# Side-chain choices in a minibinder for a sigma-70 factor

The target is the RNA polymerase sigma-70 factor from Butyricimonas.

Target sequence: MIFVTRFILSDENFIAKLHFGEESIFKKIFKQFYLPIRSFASRFVKDNDIAEDIVQDVFLQMWEKRLMFATLSEIKSYLYTCVRNACLDHLKHERIKQKHEIYVQTFVSPEEEQEYILEEEVDALIHNAIGHLSRQAQKIVIMTMNGDSNIEIAQKLNITVNTVKSTKLKAYQVLRKRLRNVQWLLALLLT

Starting minibinder sequence: PSLYQQFKEQVRIFLEAYDAGDVDKAAEALRKAKETQAQMGTPFGIPILFLMTFLVLLKRREQ

Backbone model:
Amino acid sequence: MIFVTRFILSDENFIAKLHFGEESIFKKIFKQFYLPIRSFASRFVKDNDIAEDIVQDVFLQMWEKRLMFATLSEIKSYLYTCVRNACLDHLKHERIKQKHEIYVQTFVSPEEEQEYILEEEVDALIHNAIGHLSRQAQKIVIMTMNGDSNIEIAQKLNITVNTVKSTKLKAYQVLRKRLRNVQWLLALLLT
Amino acid sequence: PSLYQQFKEQVRIFLEAYDAGDVDKAAEALRKAKETQAQMGTPFGIPILFLMTFLVLLKRREQ
Repeated sequence: MIFVTRFILSDENFIAKLHFGEESIFKKIFKQFYLPIRSFASRFVKDNDIAEDIVQDVFLQMWEKRLMFATLSEIKSYLYTCVRNACLDHLKHERIKQKHEIYVQTFVSPEEEQEYILEEEVDALIHNAIGHLSRQAQKIVIMTMNGDSNIEIAQKLNITVNTVKSTKLKAYQVLRKRLRNVQWLLALLLT
Repeated sequence: PSLYQQFKEQVRIFLEAYDAGDVDKAAEALRKAKETQAQMGTPFGIPILFLMTFLVLLKRREQ
């Protein structure tokens, strides 16, 4: 509990700023959760325009009810629950025309939903961050994550060790900016 | 404990060490999380491991 509380305390003004209606906090929540929530909606609803409308409405509902939340975990749970419910309501209308509901209900339990949600959030963050790198920088970073030394990378890519080092320096500057303060996302797994 | 619970425990240890600035302990927790994930025989946790790896790399660059 101290560990989770410590991450919350490192963002200690976060909930208070949300309650006071500071728009910068809405933008942070939106930037953090939009892609995972949108990806989650796509598991239920294939029409992109409908899925986007559902997701946007859910974020507006979260903002309108902001005083109800004491933690980021409660906000996350609210977003996923509302999207799931809105997507299922859409499928029920489609089910009168198509028999889809039984399949969706049997695949998504609350426990599986939570595990899947975290994995989607992390995957979206990694994809977005890597996408800001050049193709060669992407290869070098991935090889480093797999444990390759600078010498091994240089040999495999047929480039100099100095090129590997300089590319990594530039890549880390980009990744540092894109992945700043994301460790609290992992803390949500533990709640 | 299940492999899932063992994996979550290593993530907890990782975050504790990372927040304390103990990059070597965080890296060891990451290594153990990778071993646990490999035993699962499923792709679960792979994106989580990549994020943890990024965090270690970035933290070592700061030092």

All structures and effects on binding described here are predicted by computation, and none has been measured.

## The edge of helix 1 and the start of helix 3

Trial 1 puts glutamate in place of Asp19, a residue on binder helix 1 with no lasting hold on the target. Predicted binding is essentially unchanged, so the starting design remains the running best. The longer acid only grazes target Gln183, probably too lightly to matter.

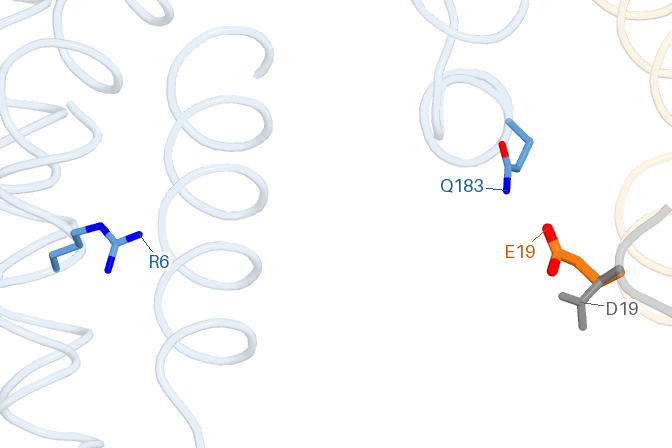
Glutamate (orange) in place of binder Asp19 (gray), with target Arg6 and Gln183 in blue. These views use one predicted model apiece and draw its polar contacts as dashes; some don't hold up in repeat predictions, and the text doesn't count them.

Trial 2 tries lysine in place of Pro47, which sits on binder helix 3 against target Glu119, Val122 and Asp123. The substitution is predicted to be neutral and is set aside. Lysine forms a salt bridge with target Asp123 and reaches Ile126, but losses elsewhere, including the backbone hydrogen bond from binder Gly45 to target Glu119, may cancel the gain.

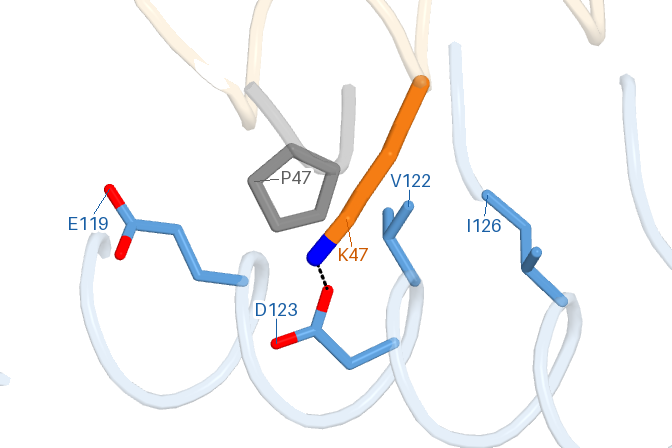
Lysine in place of binder Pro47, beside target Glu119, Val122, Asp123 and Ile126.

## The hydrophobic face of helix 3 and the flanking helix 1

In trial 3, leucine goes in place of Phe54, whose ring lies among target Ile126, Ile130, Val141, Met145, Leu175 and Leu179. This is predicted to boost binding greatly, and the variant becomes the running best. Leucine retains only Met145 and Leu179, but binder Phe50, Leu51 and Leu55 now reach target Ile142, Ile126 and Val182, respectively. A smaller hydrophobic side chain probably lets the whole helix settle more comfortably.

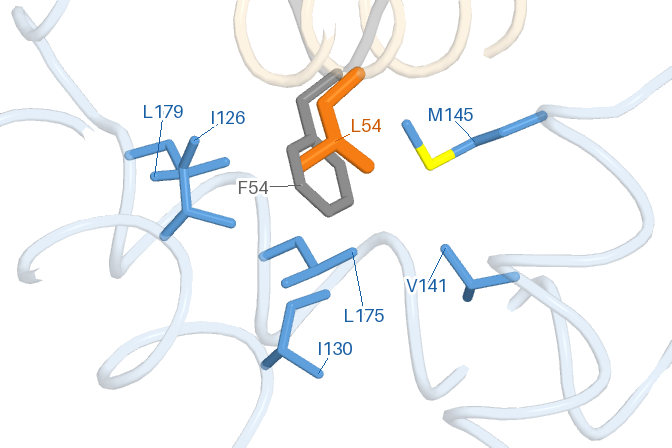
Leucine in place of binder Phe54, among target Ile126, Ile130, Val141, Met145, Leu175 and Leu179.

With Leu54 carried forward, trial 4 puts isoleucine in place of Phe50, which rests on target Ile126, Ile142 and Met145. Modelled binding holds level, and phenylalanine stays. Isoleucine keeps Ile126 and Met145 while losing Ile142, suggesting that neither that contact nor the ring is essential.

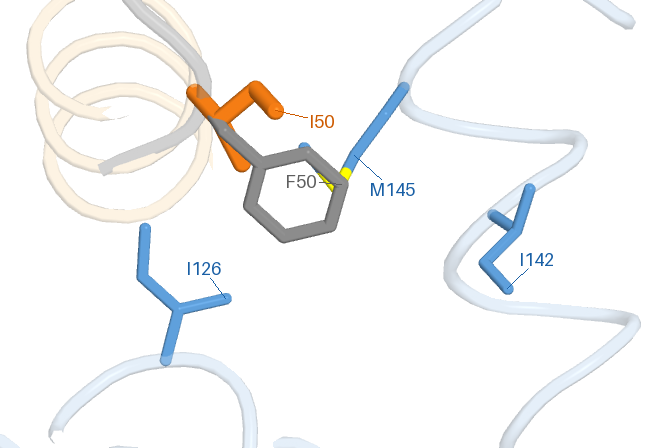
Isoleucine in place of binder Phe50, with target Ile126, Ile142 and Met145.

Trial 5 reverses a charge on helix 1, with glutamate in place of Arg12, a neighbour of target Leu190. No real change in binding is predicted, so arginine is retained. Glutamate leans on the same leucine, and the contact likely depends on the side chain's carbon stem more than its charge.

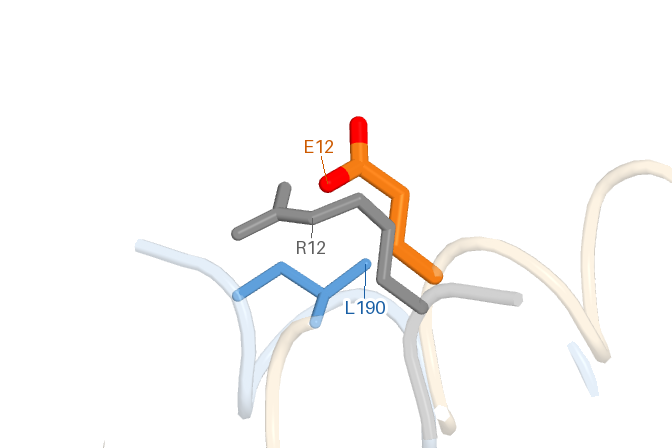
Glutamate in place of binder Arg12, next to target Leu190.

Trial 6 puts arginine in place of Phe50, again replacing the ring that meets target Ile126, Ile142 and Met145. The substitution is predicted to boost binding and joins Leu54 in the running best. Arginine trades those hydrophobic contacts for a salt bridge with target Asp123. Since isoleucine made no difference, the charge pairing is a plausible cause. Shifts elsewhere may contribute too, as binder Phe14 and Tyr18 pick up target Leu186 and Gln183 while contacts with target Val182 lapse.

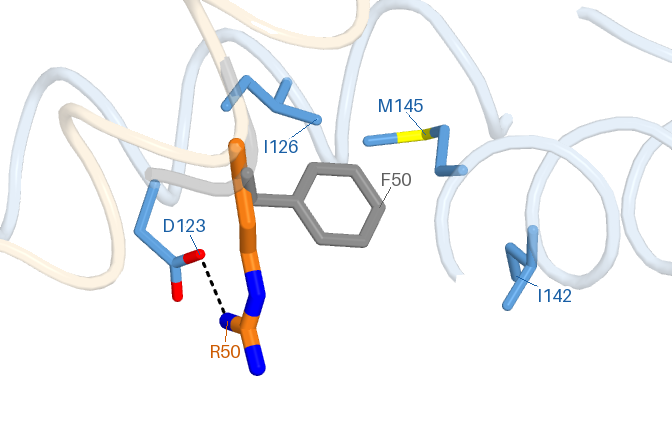
Arginine in place of binder Phe50, with target Asp123, Ile126, Ile142 and Met145.

## The ends of the binding helices

Trial 7 places arginine near the start of helix 1, in place of Tyr4, which lies against target Glu115 and hydrogen-bonds to it. A boost in binding is predicted, and Arg4 is carried forward with Arg50 and Leu54. It makes a salt bridge with Glu115. A full positive charge probably suits this acidic stretch better than a hydroxyl, even though binder Lys8 loses its hydrogen bond to the backbone of target Leu189.

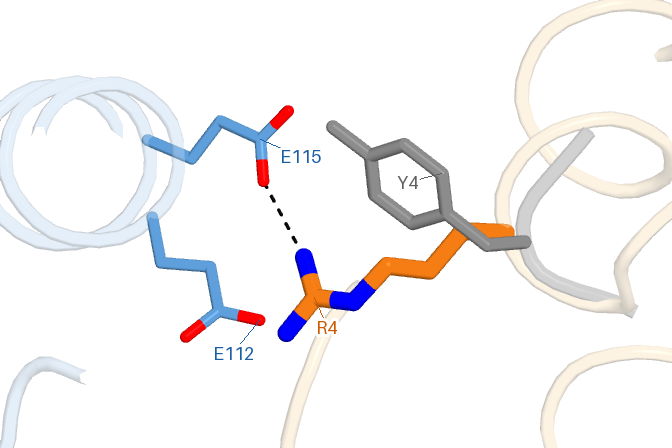
Arginine in place of binder Tyr4, near target Glu112 and Glu115.

Trial 8 introduces tyrosine in place of Leu58. Late in helix 3, this leucine nestles among target Tyr172, Leu175, Arg176 and Leu179, with a backbone hydrogen bond to Arg176. The change is predicted to diminish binding sharply and is dropped. Tyrosine keeps only a packing contact with Arg176, while binder Thr53 and Leu57 both lose target Met145. The long, polar-tipped ring seems unable to occupy the leucine's niche and may displace the helix.

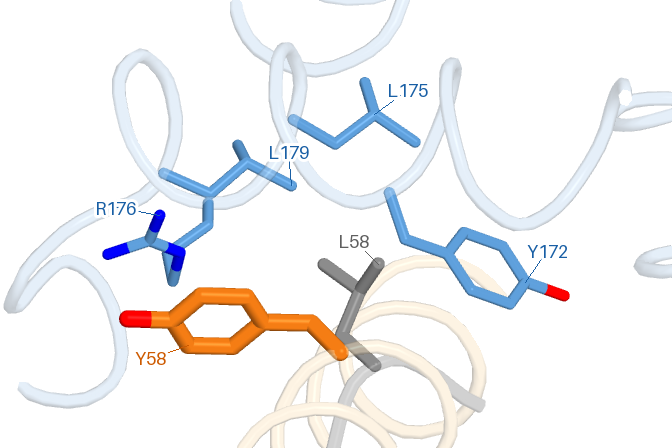
Tyrosine in place of binder Leu58, with target Tyr172, Leu175, Arg176 and Leu179.

In trial 9, phenylalanine stands in place of Ala20, a helix 1 residue that just brushes target Ile2. Computed binding hardly moves, leaving the running best as it is. The ring finds no stable partner on the target, so its extra surface apparently goes unused.

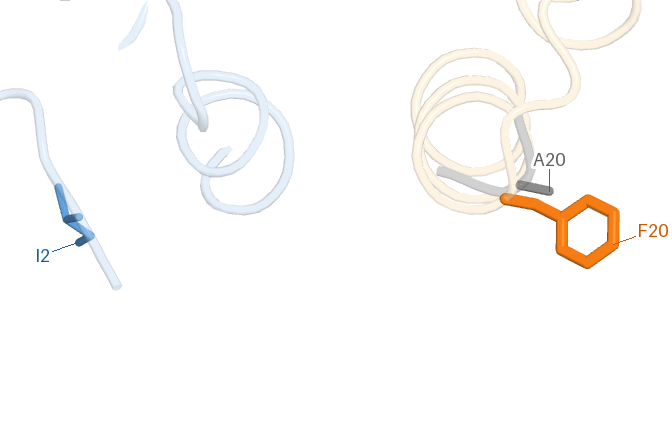
Phenylalanine in place of binder Ala20, near target Ile2.

## The loop before helix 3

Trial 10 has tyrosine in place of Gly45, whose backbone hydrogen-bonds to target Glu119. Binding is expected to stay much the same, and glycine is kept. Tyrosine preserves that bond, hydrogen-bonds to target Glu115 and touches Leu189. However, binder Phe44 loses its contacts with these same residues, so one ring may simply be taking over from another.

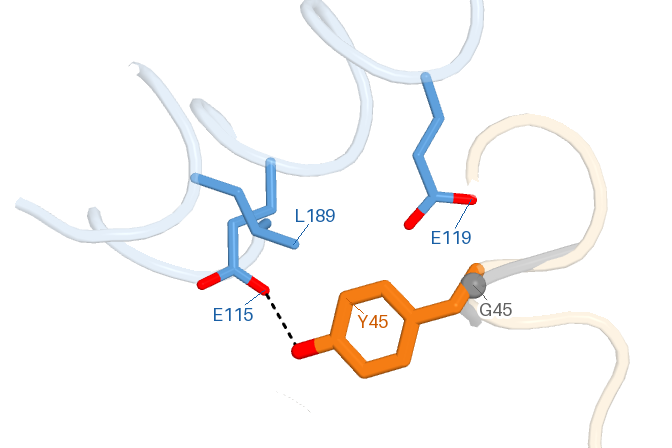
Tyrosine in place of binder Gly45, with target Glu115, Glu119 and Leu189.

Trial 11 puts asparagine in place of Phe44, the loop ring lying across target Glu115, Glu119 and Leu189. The predicted effect on binding is negligible, and the running best stands. Asparagine merely skims Glu119, which suggests that the ring's contacts contribute little overall.

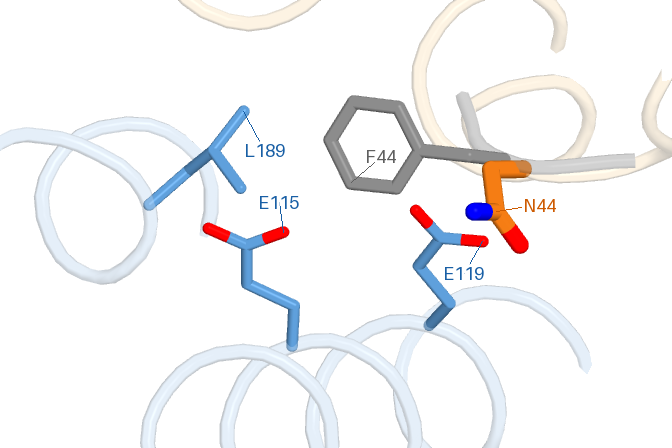
Asparagine in place of binder Phe44, with target Glu115, Glu119 and Leu189.

## Along helices 1 and 3

Trial 12 tests lysine in place of Ile13, a helix 1 residue that does not engage the target. Predicted binding is unaffected, so isoleucine remains. Lysine also stays clear of the target, as would fit a position outside the interface.

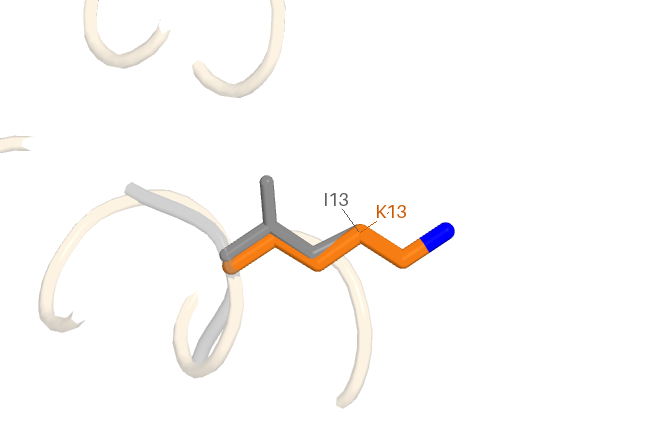
Lysine in place of binder Ile13, with no target residue near enough to draw.

Trial 13 sets tyrosine in place of Leu15, where helix 1 meets target Gln183 and Ala187. It is predicted to diminish binding severely, and leucine is retained. The variant cannot be placed reliably on the target, so its contacts are unknown. Crowding by the larger ring is possible but remains a guess.

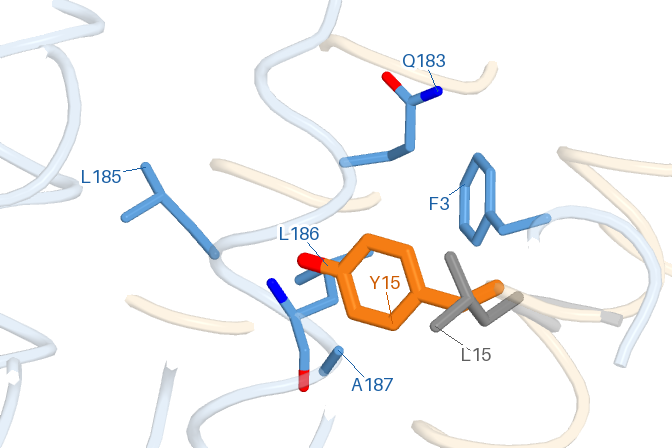
Tyrosine in place of binder Leu15, laid onto the earlier design's pose, with target Phe3, Gln183, Leu185, Leu186 and Ala187.

Trial 14 brings proline in place of Glu62, at the tip of helix 3, which in the running best only glances off target Arg176. Modelled binding is comparable, and the substitution is not adopted. Proline rests against target Leu169 and Tyr172. It is probably tolerated because so little helix is left to disrupt.

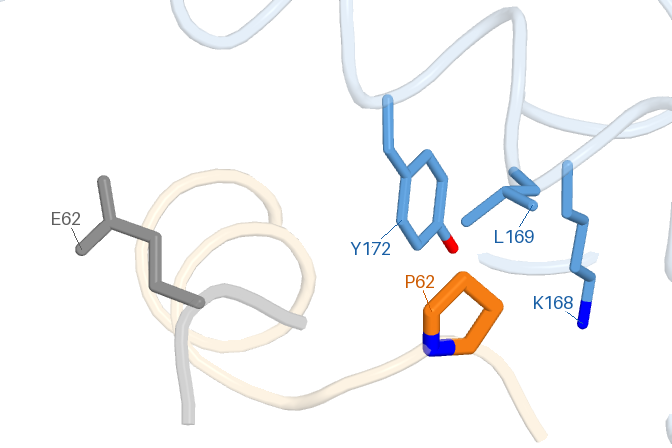
Proline in place of binder Glu62, with the old binder laid onto the new pose beside target Lys168, Leu169 and Tyr172.

Trial 15 repeats lysine in place of Pro47, now alongside binder Arg4, Arg50 and Leu54. The proline still contacts target Glu119, Val122 and Asp123. Predicted binding again stays level, and proline is kept. Lysine forms salt bridges with target Glu120 and Asp123 and a backbone hydrogen bond to Glu119, while giving up Val122. The contacts do not readily explain why these new bonds bring no benefit.

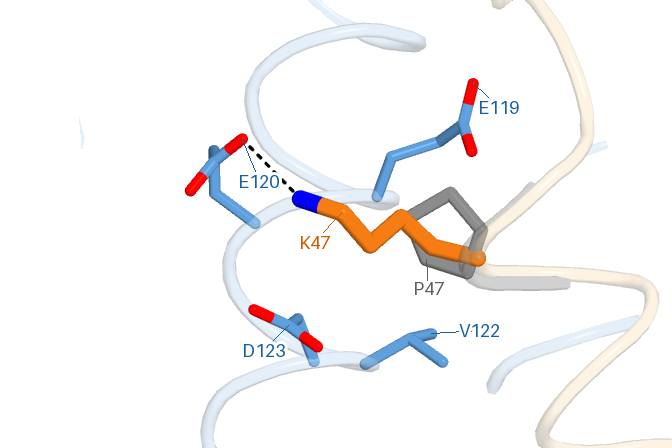
Lysine in place of binder Pro47, with target Glu119, Glu120, Val122 and Asp123.

Trial 16 uses histidine in place of Leu55, a helix 3 residue abutting target Gln183. No appreciable shift in binding is predicted, so leucine stays. Histidine meets the same glutamine, amid a mix of gains and losses elsewhere. This polar neighbour seems to accept either side chain.

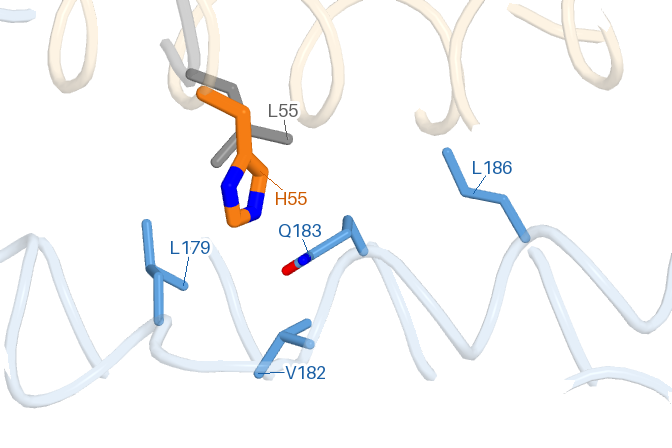
Histidine in place of binder Leu55, near target Leu179, Val182, Gln183 and Leu186.

Trial 17 puts phenylalanine in place of Leu15, the helix 1 contact with target Gln183 and Ala187. This is predicted to diminish binding greatly and is rejected. The ring touches target Gln183 and Leu186 but loses Ala187. Binder Phe14 also comes away from target Leu186, and binder Phe7 and Phe44 from target Leu189. With tyrosine similarly costly, the likely problem is aromatic bulk prying the surfaces apart, with or without a hydroxyl.

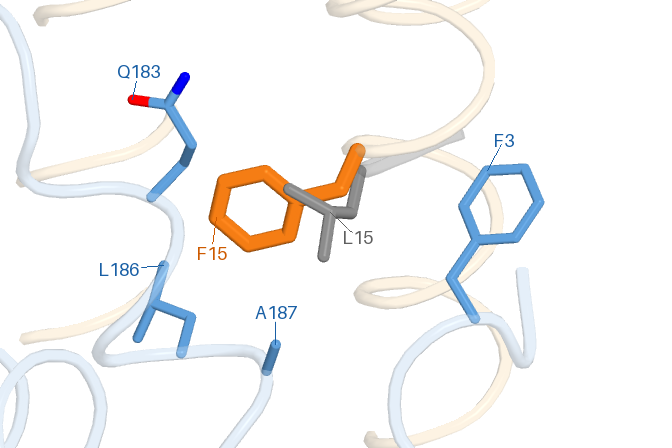
Phenylalanine in place of binder Leu15, with target Phe3, Gln183, Leu186 and Ala187.

Trial 18 tries arginine in place of Ile46, which opens helix 3 and makes only faint contact with target Glu119. Computed binding is about equal, and the running best is unchanged. Arginine is just as marginal against Glu119, presumably because it is poorly placed to form a salt bridge.

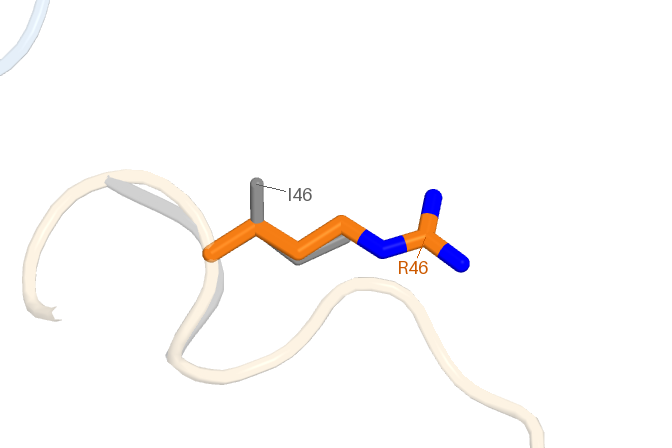
Arginine in place of binder Ile46, with no target residue close enough to show.

## What this target wants

The best design overall comes from trial 7, with arginine in place of Tyr4 and Phe50 and leucine in place of Phe54. Together, these substitutions are predicted to boost binding greatly over the start, and the interface is modelled with confidence.

Final minibinder sequence: PSLRQQFKEQVRIFLEAYDAGDVDKAAEALRKAKETQAQMGTPFGIPILRLMTLLVLLKRREQ

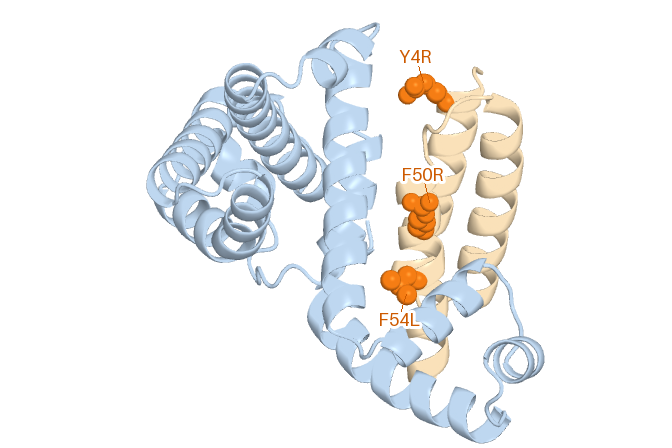
The whole final complex, with the target in pale blue, the binder in pale orange and the side chains that differ from the start as orange spheres.

The predictions favor medium-sized aliphatic side chains against the target's hydrophobic surface. Binder Leu54 sits on target Met145 and Leu179, binder Leu58 fits among target Tyr172, Leu175, Arg176 and Leu179, and binder Leu15 meets target Gln183 and Ala187. Aromatic rings are best avoided at these positions, where each one examined fares far worse than leucine.

They also favor arginine at binder positions 4 and 50, paired with Glu115 and Asp123 on the target's acidic helix. Placement matters, since positive charge at binder position 46 or 47 brings no predicted gain. Binder positions 12, 13, 19, 20, 44, 45, 55 and 62 tolerate the substitutions tried without benefiting from them. Overall, the predictions favor snug leucines and well-placed arginines over extra bulk or additional contacts alone.